Biochemist: The target is a SiaC family regulatory phosphoprotein domain-containing protein from Cytophagales, possibly a single domain of it: MKNIIITRSQNSPRICLEPETGQISIIGRSTTCYTKGVYEPVISQISTQFKNLSSIELNLSLVHLNTSSRRWICEIFGLLKEFQRKGSVIKVVWNYESDDIDMLEAGEDYEMIHELDFEYNAIHEDEFYKMLVAV

The starting design is a 64-residue minibinder: NEEKEKIKDELDKLADELEKALEAKGDKKGVQELLKEAMVIFGGGDYNEEAVEALKKKLKEVNQ

The predicted pose of the binder on its target:
């Protein structure tokens, strides 16, 4: 049981956990009413499978986040911050559509709140859309 | 452990109330500022009951 893939739905993102490489990716839309069902298992798996890794990279490529999803993503960042305090090198890659100011500001808010190392990638909307449909 | 689950439930309820306000009045400057305040609460290490209650009060004022 190495990689964990949670398939996307119309209202929930694709989530891939790769403990052997230290990679986590979250791609798509998160507007579901039942965010606990999506994110609680993800947090549990990150907490157990990633806790002893020397480095972790979280890649986010999101178009919409409802408020409940924003809270659950805060829990993911809080968990990664705890890993950083224990010595892990944490890198966050925040990919957003180049004209999506709200999503850029959301990433900047997360960086300010959690004080993790963020890299921001503005991606042209056509290329972002191709990424979303490929998952 | 049971107390932590109750706190998460309270924060999820707060998130739902804020989402409804954003859907109804999302262009209103006061509501966008409340989202930023909520993000600080969500990301805090310890549950800040005083901040949560203050935000709930502001949400009631926005909905009037």
């Amino acid at each position: 049981m190495k990689n964990i893939i949670i398939t996307r739905s119309q209202n929930s993102p694709r989530i891939c956990l790769e403990p052997e490489t230290g990679q986590i990716s979250i791609i798509g839309r998160s507007t579901t009413c039942y965010t606990k069902g999506v994110y609680e298992p993800v947090i549990s798996q990150i907490s157990t499978q990633f806790k002893n890794l020397s480095s972790i990279e979280l890649n986010l490529s999101l178009v919409h986040l409802n408020t409940s999803s924003r809270r659950w993503i805060c829990e993911i960042f809080g968990l990664l911050k705890e890993f950083q305090r224990k010595g892990s090198v944490i890198k966050v890659v925040w990919n957003y559509e180049s004209d999506d100011i709200d999503m850029l500001e959301a990433g900047e808010d997360y960086e300010m709140i959690h004080e993790l190392d963020f890299e921001y990638n503005a991606i042209h909307e056509d290329e972002f859309y191709k990424m979303l449909v490929a998952v | 452990n049971e107390e932590k689950e109750k706190i998460k439930d309270e924060l999820d309820k707060l998130a739902d109330e804020l989402e409804k306000a954003l859907e109804a009045k999302g262009d209103k400057k006061g509501v966008q500022e409340l989202l930023k305040e909520a993000m600080v609460i969500f990301g805090g290490g310890d549950y800040n009951e005083e901040a949560v209650e203050a935000l709930k009060k502001k949400l009631k004022e926005v909905n009037q």

Where do they meet?

Structural biologist: Two binder helices lie against a mostly helical site around the target's Thr67 to Glu75. From the first, Lys8 and Asp12 form salt bridges with target Glu75 and Arg71, respectively. The second supplies the nonpolar side chains of Leu35, Met39 and Phe42. All structures here are predicted, and the binding outcomes are computed from them, not measured.

Biochemist: What does changing the binder's phenylalanine 42 to glutamate do?

Structural biologist: The mutant scores far below the starting design. Phe42 rests against target Thr67, Arg71 and Cys74, whereas with glutamate the binder cannot be placed reliably. A charge is probably a poor replacement for that broad nonpolar ring.

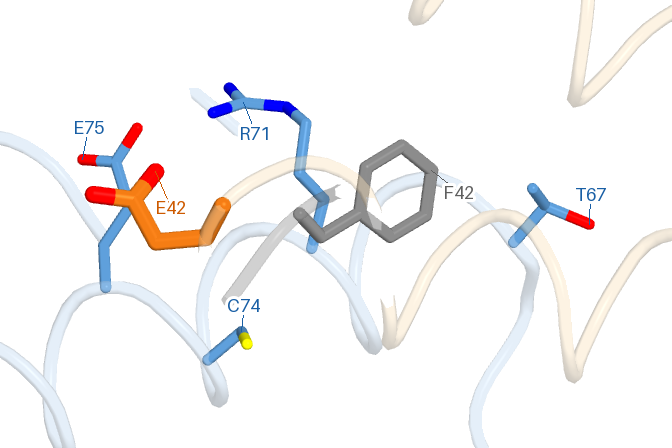
Phenylalanine 42 to glutamate, with the old side chain gray, the new one orange, and target Thr67, Arg71, Cys74 and Glu75 blue. Each close-up shows one of several predicted models, with close polar atoms joined by dashes; the text goes by what most predictions agree on, which may be fewer bonds.

Biochemist: And methionine 39 to glutamate, a turn away?

Structural biologist: It is predicted to bind much worse. Met39 lies against target Arg70 and Tyr110, and the mutant has no dependable binding position. Burying a carboxylate there may cost too much in lost hydration.

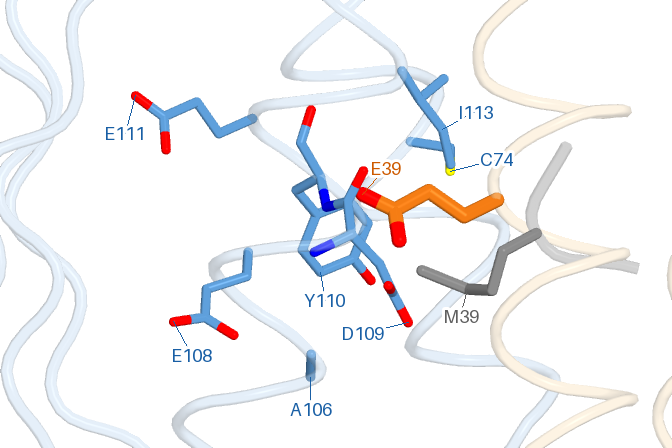
Methionine 39 to glutamate, overlaid on the earlier design's pose, near target Asp109, Tyr110 and Ile113.

Biochemist: What about glycine 43 to alanine, in the same helix?

Structural biologist: The modelled interface improves greatly, so this becomes the parent sequence for further substitutions. Glycine only grazes target Cys74, Ile113 and His114, while alanine's methyl group settles on Ile113. The binder also shifts, bringing its Asp9 against target Lys36 and giving up some other first-helix contacts. Added nonpolar packing and alanine's preference for helices may both contribute.

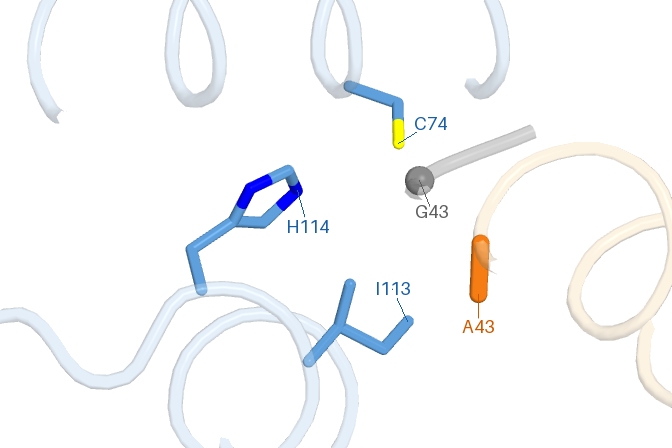
Glycine 43 to alanine beside target Cys74, Ile113 and His114.

Biochemist: How does phenylalanine 42 to glutamate fare with Ala43 present?

Structural biologist: It is again expected to reduce affinity sharply. Glu42 forms a salt bridge with target Arg71, but loses the ring's contacts with Thr67 and Arg70 and sits near the target's negative Glu75. Binder Ala43 also leaves target Ile113. Repulsion and lost packing apparently outweigh the new bridge.

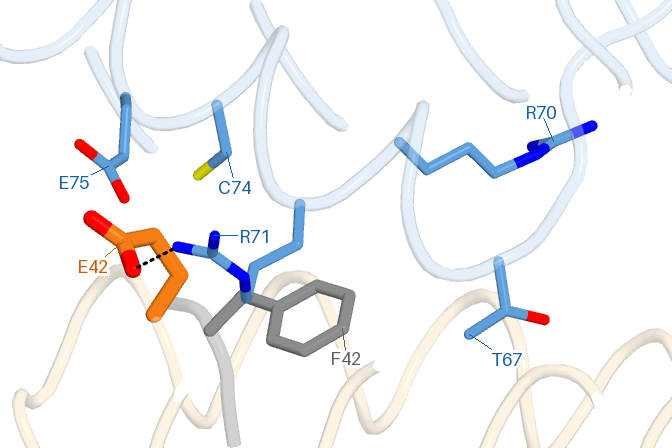
Phenylalanine 42 to glutamate among target Thr67, Arg70, Arg71, Cys74 and Glu75.

Biochemist: On the first helix, what happens with lysine 8 to valine?

Structural biologist: That scores far below the parent sequence. Lys8 pairs with target Glu75 and leans on Arg71, despite their shared positive charge. Valine touches target Trp72 instead, and the binder shifts. The new nonpolar contact seems not to repay the missing salt bridge.

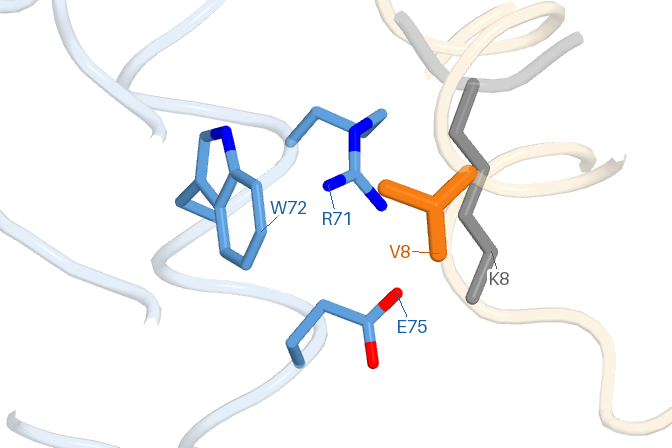
Lysine 8 to valine with target Arg71, Trp72 and Glu75.

Biochemist: And its neighbour, aspartate 9 to serine?

Structural biologist: The substitution is predicted to be very harmful. Asp9 makes a salt bridge with target Lys36, while the shorter, neutral serine finds no lasting partner. This suggests that the charge pair matters.

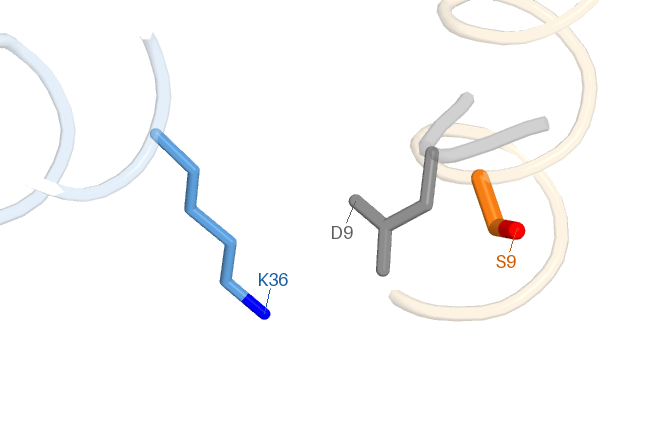
Aspartate 9 to serine near target Lys36.

Biochemist: What about aspartate 16 to serine, farther along that helix?

Structural biologist: The modelled interface deteriorates markedly. Asp16 hydrogen-bonds to the backbone of target Thr67 and Ser68, and to the Ser68 side chain. Serine merely brushes Ser68, probably because one short hydroxyl cannot stand in for two carboxylate oxygens.

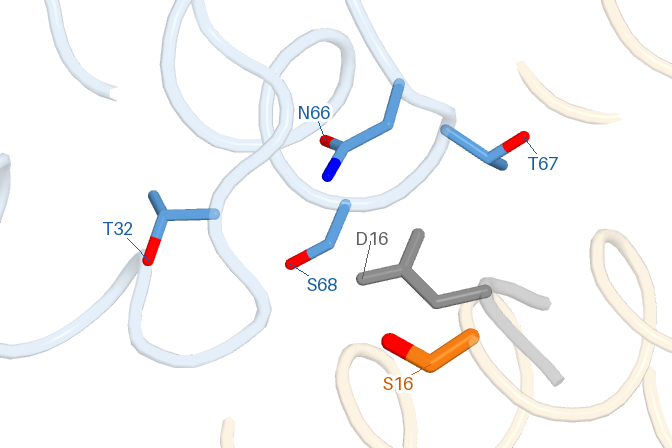
Aspartate 16 to serine facing target Thr32, Asn66, Thr67 and Ser68.

Biochemist: How does phenylalanine 42 to valine compare?

Structural biologist: This mutant is predicted to bind far worse. Valine keeps contact with target Arg71 and Cys74 but misses Thr67 and Arg70, and new hydrogen bonds elsewhere do not rescue it. Size seems to matter here as well as nonpolar character.

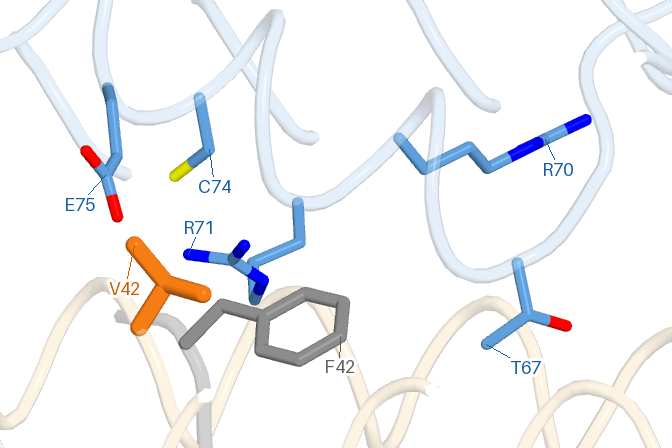
Phenylalanine 42 to valine with target Thr67, Arg70, Arg71, Cys74 and Glu75.

Biochemist: And aspartate 12 to histidine, in the first helix?

Structural biologist: It is expected to reduce affinity greatly. Asp12 combines its salt bridge to target Arg71 with a hydrogen bond to Trp72. Histidine touches both and hydrogen-bonds to Arg71, but the bridge disappears and the binder moves. A bulkier, largely neutral ring probably complements arginine less well.

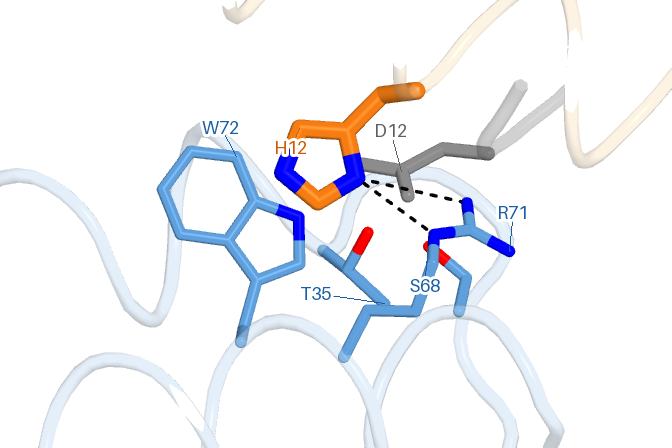
Aspartate 12 to histidine beside target Thr35, Ser68, Arg71 and Trp72.

Biochemist: What does leucine 35 to histidine do in the second helix?

Structural biologist: It scores above the parent sequence and is carried forward alongside Ala43. Leucine only rests against target Thr67 and Arg70, whereas histidine keeps those contacts and hydrogen-bonds to both. Its ring nitrogens appear to suit this polar patch. Binder Met39 also gains contact with target Ile113.

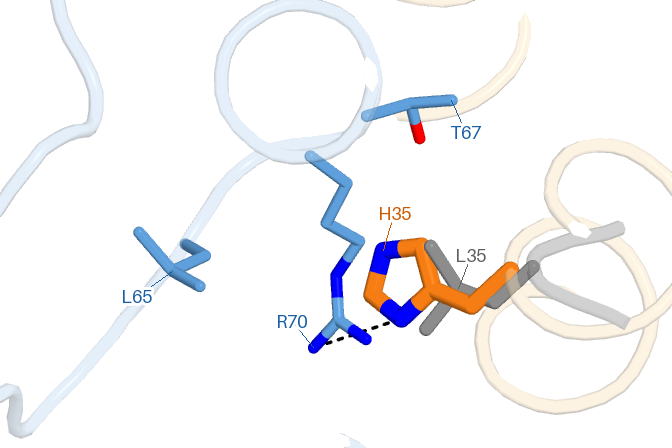
Leucine 35 to histidine near target Leu65, Thr67 and Arg70.

Biochemist: From that parent sequence, what about phenylalanine 42 to tryptophan?

Structural biologist: It is predicted to be harmless but no real gain, so Phe42 stays. The phenyl ring now touches target Arg70, Arg71 and Cys74, and tryptophan retains the latter two. Another large aromatic seems to serve about as well.

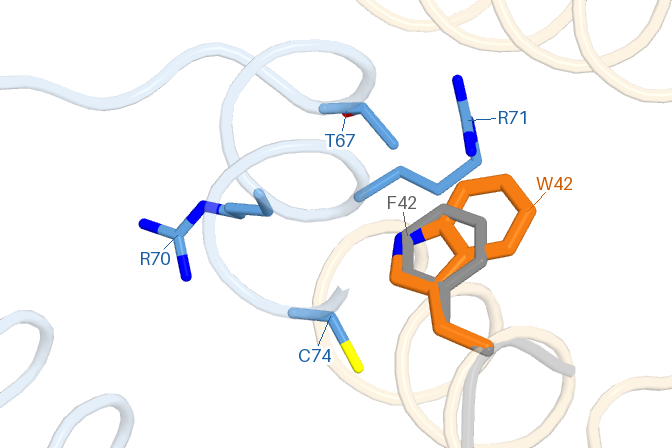
Phenylalanine 42 to tryptophan among target Thr67, Arg70, Arg71 and Cys74.

Biochemist: And phenylalanine 42 to valine in this background?

Structural biologist: The mutant is predicted to bind worse. Like tryptophan, valine keeps target Arg71 and Cys74 and loses Arg70, so that loss alone cannot explain the result. Valine probably covers less surface, and the binder's loop residue Tyr47 also comes away from target Arg71.

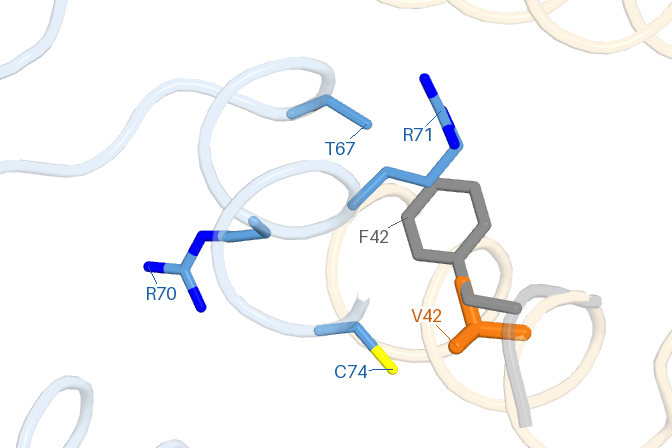
Phenylalanine 42 to valine beside target Thr67, Arg70, Arg71 and Cys74.

Biochemist: What follows from changing histidine 35 to glycine?

Structural biologist: The modelled interface deteriorates. Without a side chain, the packing and hydrogen bonds to target Thr67 and Arg70 vanish. Glycine may also loosen the helix.

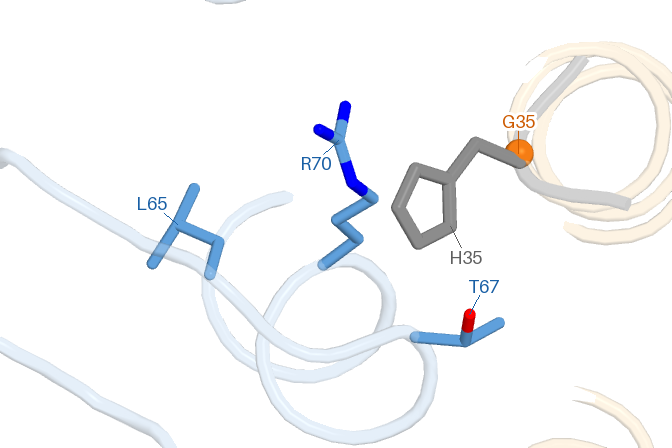
Histidine 35 to glycine with target Leu65, Thr67 and Arg70.

Biochemist: How about alanine 15 to proline, within the first helix?

Structural biologist: That is predicted to be harmful. Both residues touch target Thr67, so the local contact offers no explanation. Proline lacks the backbone NH that a helix uses for hydrogen bonding, and a distortion could be why binder Asp12 loses its close packing against target Arg71.

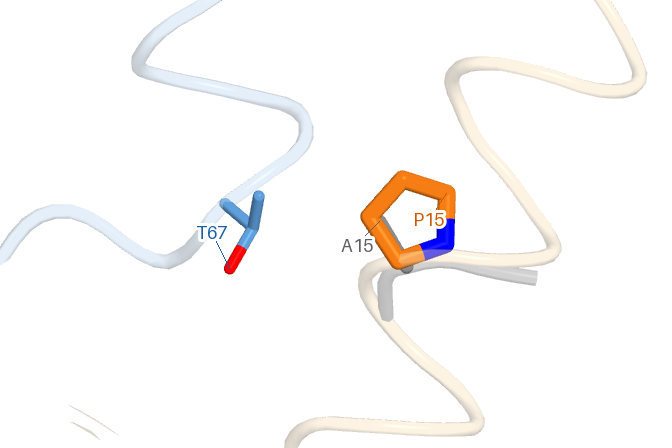
Alanine 15 to proline next to target Thr67.

Biochemist: And aspartate 12 to threonine?

Structural biologist: It scores below the parent sequence. Threonine still touches target Ser68 and Arg71 and hydrogen-bonds to the arginine, but loses the salt bridge and the bond to Trp72. Binder Glu5 and Asp9 pair with Arg71 instead, while Lys8 loses its bridge to target Glu75. As with histidine, neutral hydrogen bonding seems an inadequate replacement.

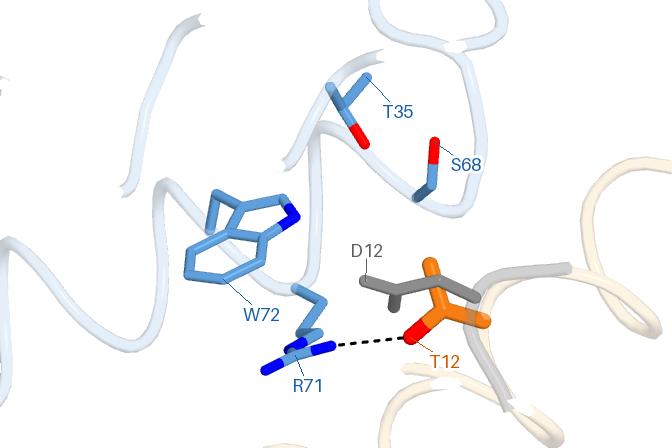
Aspartate 12 to threonine facing target Thr35, Ser68, Arg71 and Trp72.

Biochemist: What does glutamate 19 to leucine do, later in that helix?

Structural biologist: Predicted binding is about unchanged, and Glu19 is retained. Glutamate lies against target Asn66 and hydrogen-bonds to the backbone and side chain of Thr67. Leucine keeps only the Asn66 contact, though binder Asp16 and Met39 gain contacts with target Asn66 and Asp109, respectively. Packing may offset the lost bonds.

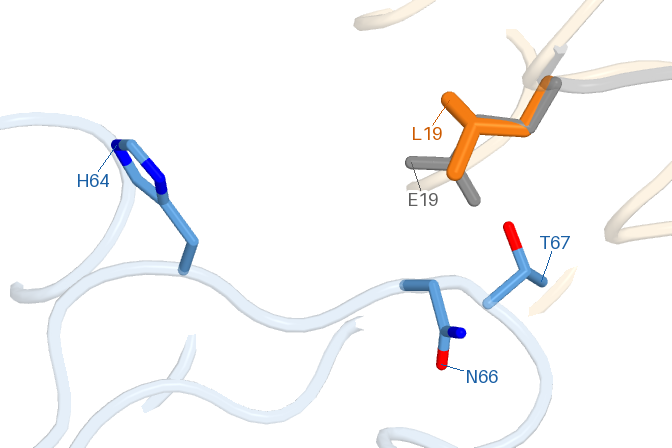
Glutamate 19 to leucine near target His64, Asn66 and Thr67.

Biochemist: And glutamate 19 to threonine?

Structural biologist: This substitution is expected to reduce affinity. Threonine keeps a hydrogen bond to target Thr67 but loses the backbone bond and the Asn66 contact. Taken with leucine, that suggests reaching Asn66 matters more than polarity alone.

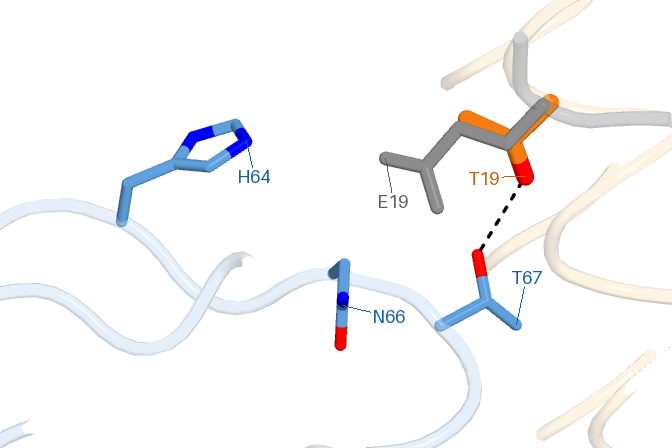
Glutamate 19 to threonine near target His64, Asn66 and Thr67.

Biochemist: Which design comes out best overall?

Structural biologist: The one combining glycine 43 to alanine with leucine 35 to histidine. It scores far above the starting design, and its interface is predicted with confidence.

Its sequence is: NEEKEKIKDELDKLADELEKALEAKGDKKGVQELHKEAMVIFAGGDYNEEAVEALKKKLKEVNQ

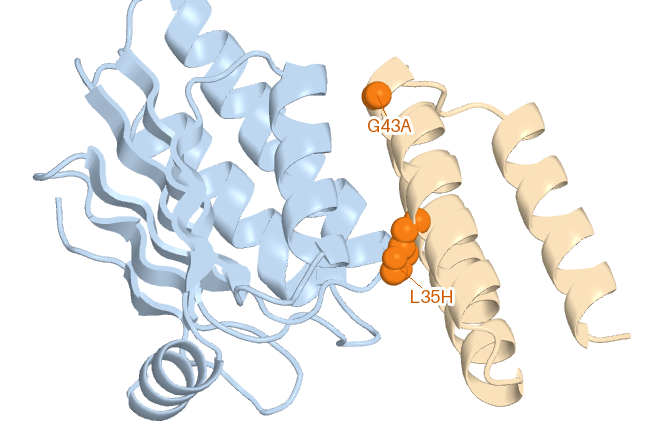
The whole final complex, with the target pale blue, the binder pale orange, and the substituted His35 and Ala43 side chains as orange spheres.

Biochemist: So what does this target want from a binder?

Structural biologist: On the binder's first helix, the predictions favor matched charges: Lys8 for target Glu75, Asp9 for Lys36, and Asp12 for Arg71. They also favor Asp16 for hydrogen bonding to target Ser68, and a side chain at 19 long enough to reach target Asn66, such as glutamate or leucine.

On the second helix, they favor a large aromatic at 42 against target Arg71 and Cys74, with Met39 and Ala43 covering the target's nonpolar Tyr110 and Ile113 patch. At 35, they prefer histidine, which both packs and hydrogen-bonds with target Thr67 and Arg70.

They argue against glutamate at 39 or 42, valine at 42, glycine at 35 or 43, proline at 15, threonine at 19, and giving up the charged side chains at 8, 9, 12 and 16.